# A helical minibinder against *Azovibrio restrictus* bacteriohemerythrin

The surface that the binder covers on this bacteriohemerythrin is a largely nonpolar helical face, bordered by charged side chains and adjoined by an aromatic-rich C-terminal segment. All structures and binding effects described here come from computation, and none has been measured.

Target sequence: MEVITWKPEYDIGIQEIDEQHRRLVALINNLYNALVRKGSTEEIGQVIDEVIDYTKVHFAIEECLLRMFEYDDYDQHKRGHDLFVEKVLHIHRRFQSGDASVSMELFSLLRDWLIQHIQEKDTQYAPVLLKQGVKKSWLRKFW

Starting binder, 70 residues: NRLRRRLRKRFKNASPEIQRLLERFADLVERHGNDEVERMFEIVFDFADERDSDVVVAQILRVFTALLER

Co-folded model of the target and the binder:
């Protein structure tokens, strides 16, 4: 079941990043489906680990690219990522300590934060990186 | 040279695809020799060391390449 249906306005215009965002949505939908079908605590925990692991991978890729292209709001963007990861890890630790009820709270946080972050922050950096890629296109002859 | 030696040492267990991407990036740095390209490469190395993940590096380089192809 796709509780989050991809919408064209979620695309920021960098295909490879849009694919990562779609992967995040798919993982978040998998978490919801595991919760609705009342999967075991072990099964739900594994899905949570996958979501968290990929979120961190995705953030690392964005942050590295933003630094490589000297994005003016890099520090603010990274701080938003770091604060979100801290919230997710706090809820995850409560889950690991035996509070299974926090799984729906984690799903809601992931869903709401991701969509808002894509639309508010990631859309701001995309035109900057695309413009910088054009400025650096001379590098292609060595690539 | 020093850059290729660092690259080969750090990523010796990476897949052949990742190693080829990194060799191309090293060629870029060597042929241009400008501060901007060297800075970008050092940033990628810092991320690779912090994360200890060749997959993250491969994805960074793929997105970087795609941005250059615009």
């Amino acid at each position: 079941m796709e509780v989050i249906t991809w919408k064209p306005e979620y695309d920021i215009g960098i295909q490879e990043i849009d694919e990562q965002h779609r992967r995040l949505v798919a993982l978040i939908n998998n978490l919801y489906n595991a919760l609705v079908r009342k999967g075991s605590t072990e099964e739900i925990g594994q899905v949570i680990d996958e979501v968290i692991d990929y979120t961190k991978v995705h953030f690392a890729i964005e942050e590295c690219l933003l630094r490589m292209f000297e994005y003016d709001d890099y520090d603010q963007h990274k701080r938003g990522h770091d604060l979100f990861v801290e919230k997710v890890l706090h809820i995850h630790r409560r889950f690991q300590s035996g509070d299974a009820s926090v799984s729906m709270e984690l799903f809601s946080l992931l869903r709401d934060w991701l969509i808002q972050h894509i639309q508010e922050k990631d859309t701001q950096y995309a035109p900057v990186l695309l413009k910088q890629g054009v400025k650096k296109s001379w590098l292609r002859k060595f690539w | 040279n020093r850059l290729r030696r660092r690259l080969r040492k750090r990523f010796k267990n990476a897949s052949p695809e990742i190693q080829r991407l990194l060799e191309r990036f090293a060629d870029l740095v060597e042929r241009h020799g400008n501060d901007e390209v060297e800075r970008m490469f050092e940033i990628v190395f810092d991320f690779a060391d912090e994360r200890d993940s060749d997959v993250v590096v491969a994805q960074i380089l793929r997105v970087f390449t795609a941005l250059l192809e615009r």

Initially, the binder's third and fourth helices cover target residues A60, I61, C64, L65, M68 and F69, with salt bridges to the target's K136 and E70 at the margin. Its second helix lies against target W138, L139, F142 and W143. Each mutant is made from the best design so far and compared with it. All mutations are in the binder.

## V56→I + A66→R

Predicted affinity increases with V56→I + A66→R. Both positions lie in the fourth helix. The larger isoleucine rests on target A60, where valine met target V57. Alanine 66 only grazed target E16, whereas arginine forms a salt bridge with it and a hydrogen bond to target Q15. Either added nonpolar contact or charge pairing could account for the gain, and both mutations are carried forward.

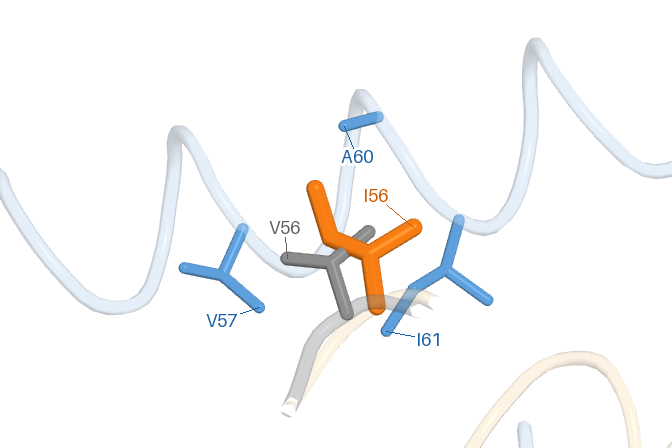
V56→I beside target V57, A60 and I61, with the old side chain in gray, the new one in orange and target residues in blue. In every panel, a dashed line is a polar contact in that particular model; only those that persist from model to model count as bonds in the text.

## F25→M + L67→M

The calculation disfavors F25→M + L67→M. In the second helix, position 25 loses its marginal contact with target W143. In the fourth, leucine 67 lay among target F69, L129 and L130, but methionine meets target E16 instead, and the binder shifts. Leaving that hydrophobic cluster may be costly here, although the two effects cannot be separated.

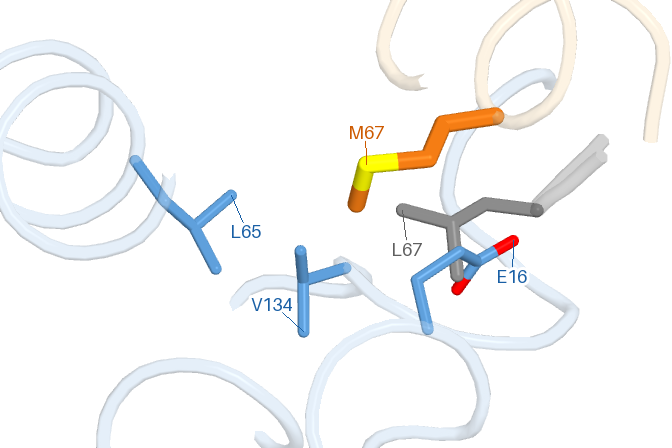
L67→M near target E16, L65 and V134, with the old binder laid onto the new pose.

## R31→I + R51→I + F64→V

R31→I + R51→I + F64→V is predicted to diminish binding. Position 31 loses a faint contact with target F142, and loop position 51 loosens against target A60. The binder's F64 spanned target M68, F69, L139 and W143, of which valine reaches only M68. Shrinking this central side chain is a plausible cause, though it is not tested alone.

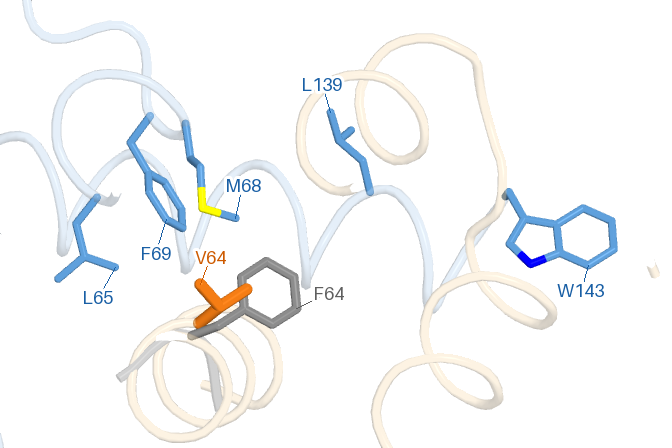
F64→V with target L65, M68, F69, L139 and W143.

## R24→A

R24→A is inferior by the score. This second-helix arginine only brushed target W143, and alanine has no lasting contact. The binder shifts, and its M40, V44 and I60 lose contact with target F69, C64 and L65, respectively. A peripheral residue may thus influence how the center is seated.

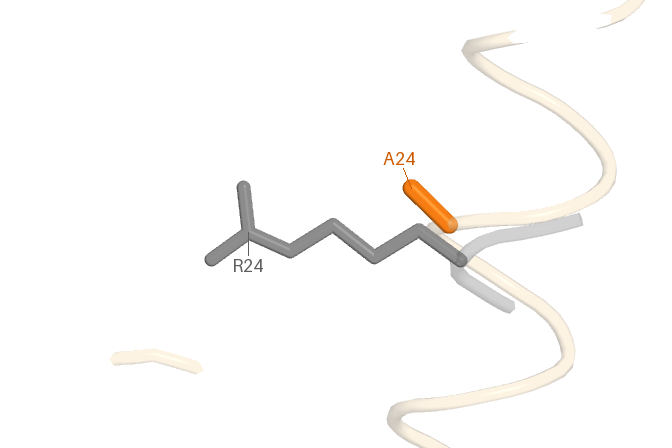
R24→A, with the old binder laid onto the new pose and no target residue close enough to be drawn.

## F25→L + L68→W

With F25→L + L68→W, predicted affinity decreases sharply. Leucine 25 makes no persistent contact. Near the end of the fourth helix, tryptophan 68 keeps contact with target L139 and lies against R140 and W143, but the backbone hydrogen bond to target R140 disappears. So does the salt bridge from binder E36 to target K136. The bulky ring may disturb the fit around the target's C-terminus.

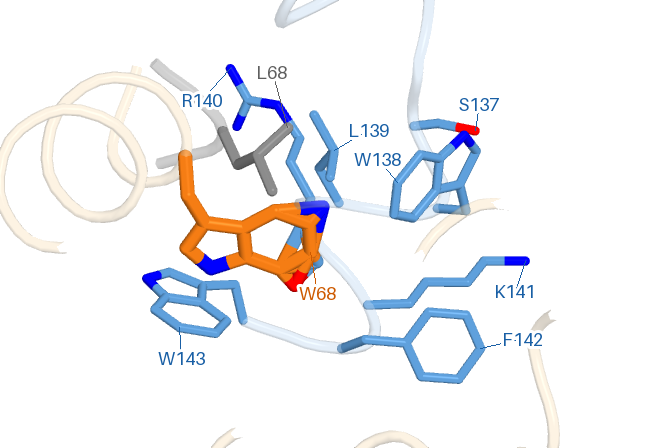
L68→W beside target residues S137 through W143.

## R51→K

The calculation strongly disfavors R51→K. Lysine preserves both the positive charge and the loop's contact with target A60, while binder M40, V44 and I60 each lose a nonpolar contact. The local interactions do not explain so large a penalty.

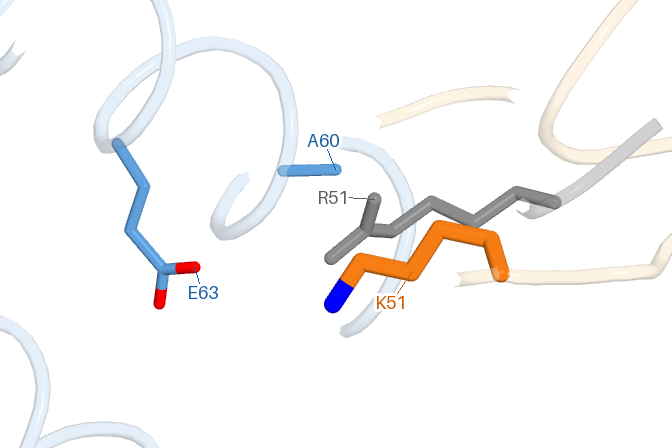
R51→K near target A60 and E63.

## F25→L

On its own, F25→L is predicted to boost binding. Leucine settles against target W143, which phenylalanine only skimmed, suggesting that the smaller, branched side chain fits the indole better. The mutation is kept. Since it helps alone, the earlier failure of F25→L + L68→W points to the tryptophan.

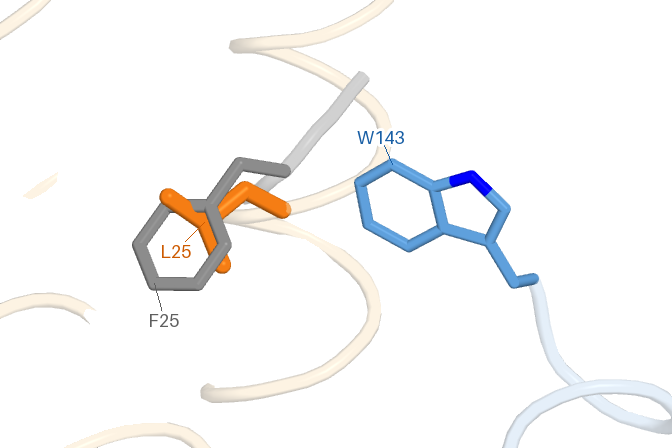
F25→L beside target W143.

## Q59→A + E69→A

Q59→A + E69→A is far inferior by the score. In the fourth helix, glutamine 59 lay against target I61, whereas alanine scarcely reaches target V57 and I61. Position 69 has no stable contact in either form. The binder shifts, releasing its R24 and L25 from target W143. Glutamine's length may help to seat the helix, but an indirect effect at position 69 remains possible.

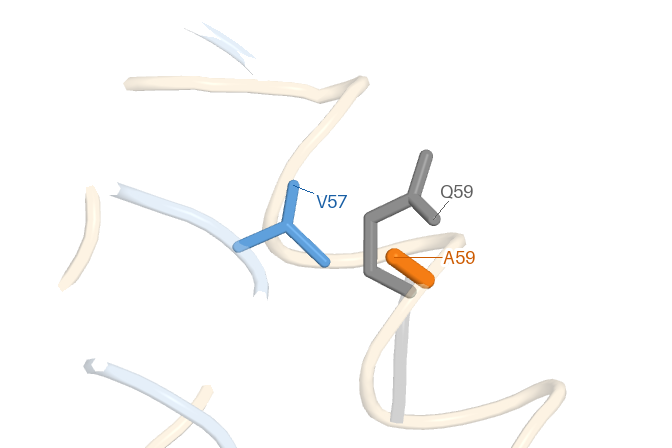
Q59→A near target V57, with the old binder laid onto the new pose.

## V55→R + L67→M

Predicted affinity falls steeply for V55→R + L67→M. Valine 55, early in the fourth helix, hardly met target V57; arginine forms a salt bridge with target D53. Methionine 67 exchanges target I14, F69, L129 and L130 for E16 and L65. The pose shifts and the second helix's contacts with target W143 are lost, which the new ion pair apparently cannot offset.

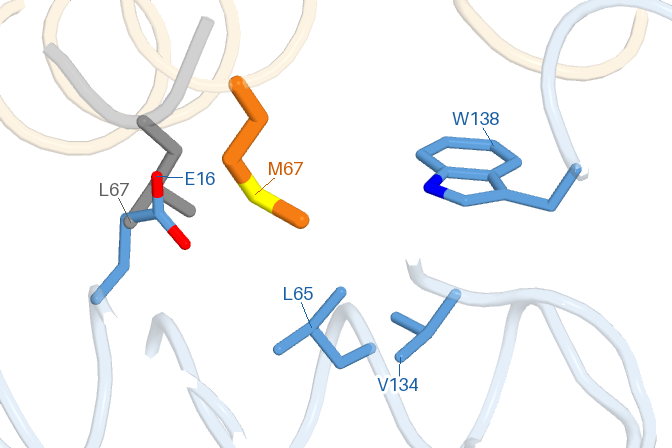
L67→M with target E16, L65, V134 and W138, the old binder laid onto the new pose.

## M40→R + V55→R + I60→V

M40→R + V55→R + I60→V is predicted to diminish binding greatly. In the third helix, methionine 40 covered target M68 and F69, but arginine pairs with target E70 instead. Arginine 55 again pairs with target D53. Valine 60 keeps target C64 and gains I61, but gives up L65 and M68. Binder R24 and L25 also leave target W143. Together, the mutations seem to trade nonpolar coverage for less useful peripheral salt bridges.

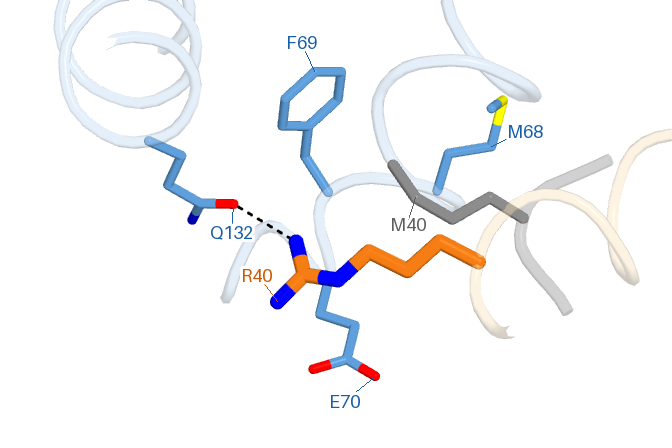
M40→R with target M68, F69, E70 and Q132.

## F47→L

F47→L causes a large decrease in predicted affinity. The third-helix phenylalanine lay across target E63, C64 and R67. Leucine contacts target A60, E63, C64 and K78, and the binder adopts a different pose. This single mutation suggests that the broad, flat ring helps to fix the binder's orientation in a way that leucine cannot.

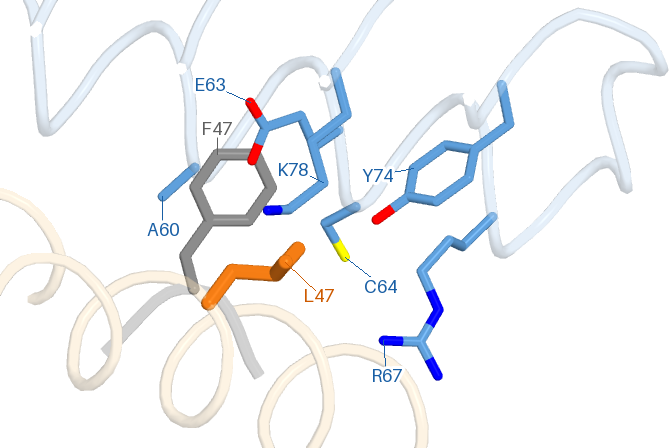
F47→L with target A60, E63, C64, R67, Y74 and K78, the old binder laid onto the new pose.

## R24→I + V55→I + L61→K

The calculation heavily disfavors R24→I + V55→I + L61→K. No reliable binding arrangement emerges, so the new contacts are unknown. Previously, binder R24 hydrogen-bonded to the backbone of target W143, binder L61 rested against that tryptophan, and binder V55 grazed target V57. Isoleucine's side chain cannot donate that bond, and lysine puts charge at a nonpolar contact; either might contribute.

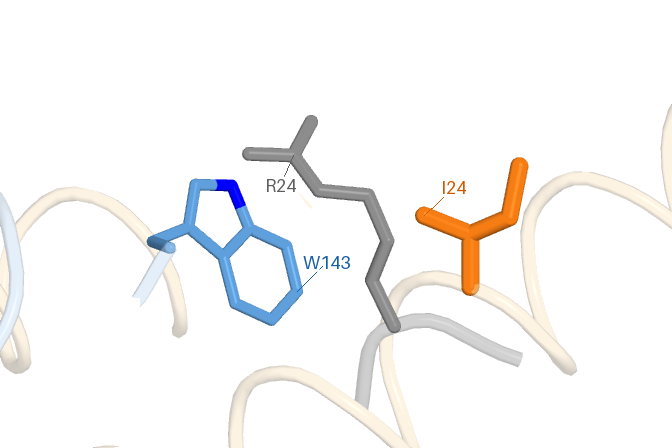
R24→I near target W143, with the mutant laid onto the earlier design's pose.

## R39→L + R70→Y

By the score, R39→L + R70→Y is markedly inferior. Its placement is also too uncertain to interpret. Third-helix R39 had formed a salt bridge with target E70, while the binder's terminal R70 lightly touched target R140. Losing the ion pair, or two positive charges near an acidic surface, could be responsible.

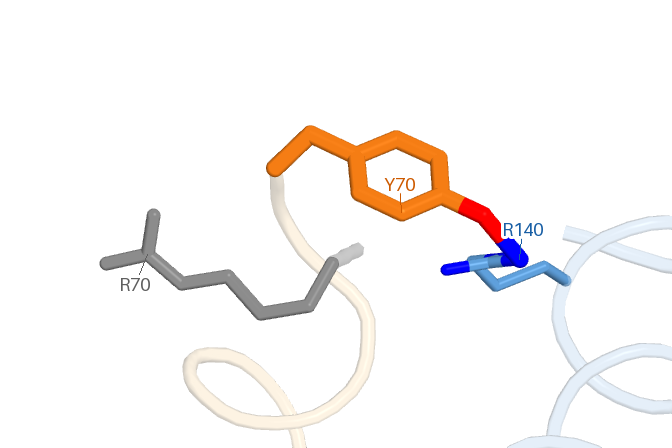
R70→Y near target R140.

## M40→R + I43→V + L67→M

The calculation favors M40→R + I43→V + L67→M. Arginine 40 retains methionine's contacts with target M68 and F69, adds W138, and hydrogen-bonds to the backbone of target M68, despite the nearby positive charge of target K136. Valine 43 keeps target R67 and adds M68. Methionine 67 again leaves its hydrophobic cluster for target E16. The binder shifts, losing the contacts of R24 and L25 with target W143 but gaining a salt bridge from its E50 to target R67.

All three mutations are carried forward. M40→R and L67→M each appeared in inferior mutants, so their value probably depends on context. The smaller V43 may permit this arrangement, but no mutant isolates it.

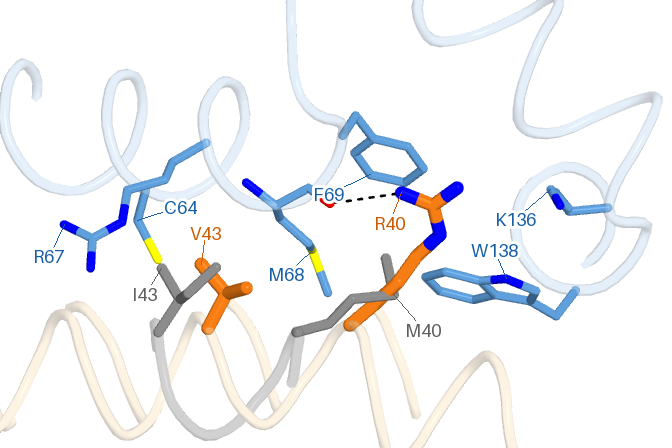
M40→R and I43→V with target C64, R67, M68, F69, K136 and W138.

## V55→R + I60→V + T65→R

V55→R + I60→V + T65→R sharply lowers predicted affinity. Positions 55 and 65, previously without lasting contacts, now reach target V57 and W143, respectively. Valine 60 meets target C64 and L65, where isoleucine skimmed target A60, I61 and C64. The binder shifts, regaining second-helix contacts but losing those of its F47 with target A60 and its E50 with target R67. The third helix's contacts may be worth more than those gained.

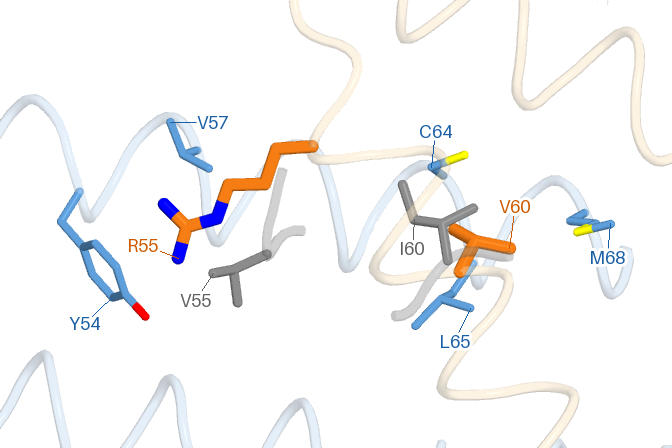
I60→V and V55→R with target Y54, V57, C64, L65 and M68, the old binder laid onto the new pose.

## V55→R + V63→T

Binding is predicted to weaken with V55→R + V63→T. Arginine 55, replacing a valine with no stable contact, pairs with target D53. Threonine 63 preserves valine's contacts with target E16 and I61, but may pay a desolvation cost for placing a hydroxyl beside I61. The contacts alone do not identify the cause.

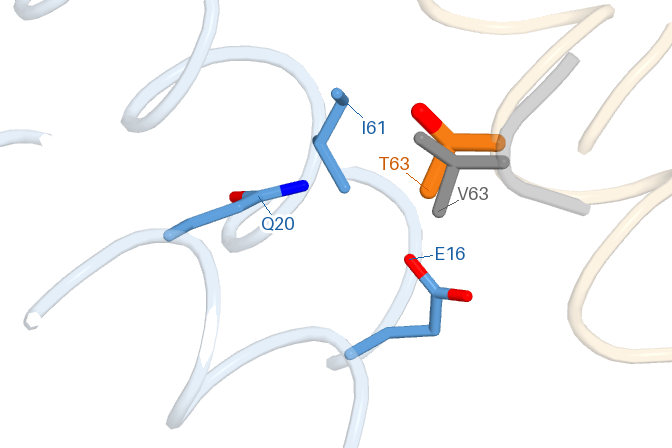
V63→T with target E16, Q20 and I61.

## I56→V + F64→M + M67→E

I56→V + F64→M + M67→E is strongly disfavored by the calculation. The mutant cannot be placed with confidence. Binder I56 had only marginal contacts, but binder F64 covered target C64, L65 and M68, and binder M67 adjoined target E16. Losing the ring and setting glutamate beside glutamate are both plausible liabilities.

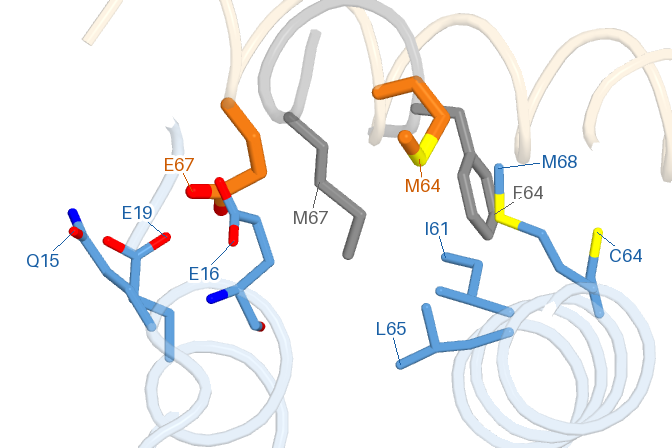
F64→M and M67→E near target E16, C64, L65 and M68, with the mutant laid onto the earlier design's pose.

## V37→I + R40→K + V44→A

Predicted affinity decreases greatly with V37→I + R40→K + V44→A, all in the third helix. Position 37 still meets target W138. Lysine 40 retains target M68 and W138 but loses F69 and the backbone hydrogen bond. Alanine 44 stays against target C64 and M68 and gains a backbone hydrogen bond with target R67, while binder F47 loses target A60 and E63. Arginine's reach and valine's bulk may both support this helix.

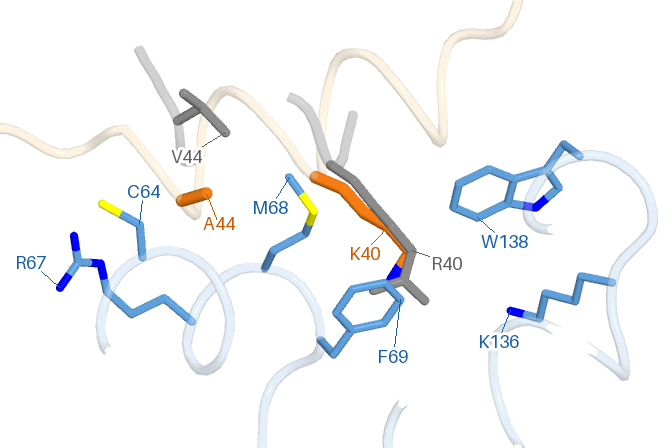
R40→K and V44→A with target C64, R67, M68, F69, K136 and W138.

## Q59→M + F64→D + R66→P

Q59→M + F64→D + R66→P is predicted to diminish binding severely. No dependable model of the complex results. Binder Q59 had contacted target V57, and binder R66 grazed target E16. Aspartate 64 would put charge where phenylalanine covered target C64, L65 and M68, and proline could disrupt the fourth helix, but their contributions are unresolved.

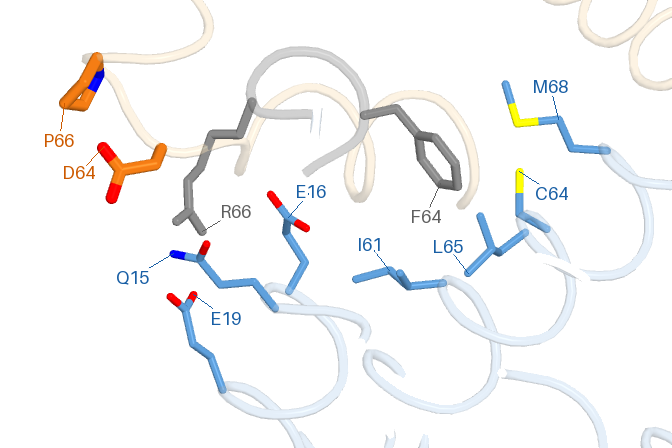
F64→D and R66→P near target E16, C64, L65 and M68, with the mutant laid onto the earlier design's pose.

## The resulting design

The best design overall carries F25→L + M40→R + I43→V + V56→I + A66→R + L67→M. Its predicted affinity is far higher than that of the starting binder, and its interface, formed mainly by the third and fourth helices, is modelled with confidence.

Final sequence: NRLRRRLRKRFKNASPEIQRLLERLADLVERHGNDEVERRFEVVFDFADERDSDVIVAQILRVFTRMLER

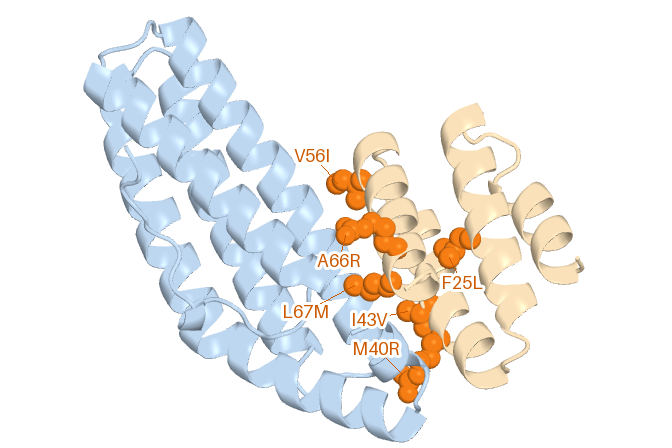
The final complex, with the target in pale blue, the binder in pale orange and side chains that differ from the start as orange spheres.

## What the target asks of a binder

The predictions favor nonpolar coverage of the target's helical face around C64 and M68. Binder F41, V43, V44 and F64 surround target M68, while binder F47 spans target A60, E63, C64 and R67. An aromatic ring at binder position 47 has direct support. Every mutant replacing binder F64 is also inferior, although each carries other mutations. Binder V37 and F41 provide nonpolar surface for target W138, and binder V63 does so for target I61.

At the margins, the favored design uses long polar side chains. Binder R40 combines nonpolar contact with a backbone hydrogen bond in the setting of V43 and M67, and binder Q59 reaches target V57. Binder E36, E50 and R70 complement target K136, R67 and E16, respectively. Contact with target W143 appears helpful in the earlier pose but dispensable in the last.

The calculations argue against leucine at binder position 47, tryptophan at 68, alanine at 24 and lysine at 51, at least in the backgrounds tested. Less directly, they discourage charge at 64, an acid facing target E16, and proline within the fourth helix. Arginine at binder position 55 appears only in inferior mutants, even when it forms a salt bridge, so added peripheral contacts seem a poor substitute for a well-seated nonpolar center.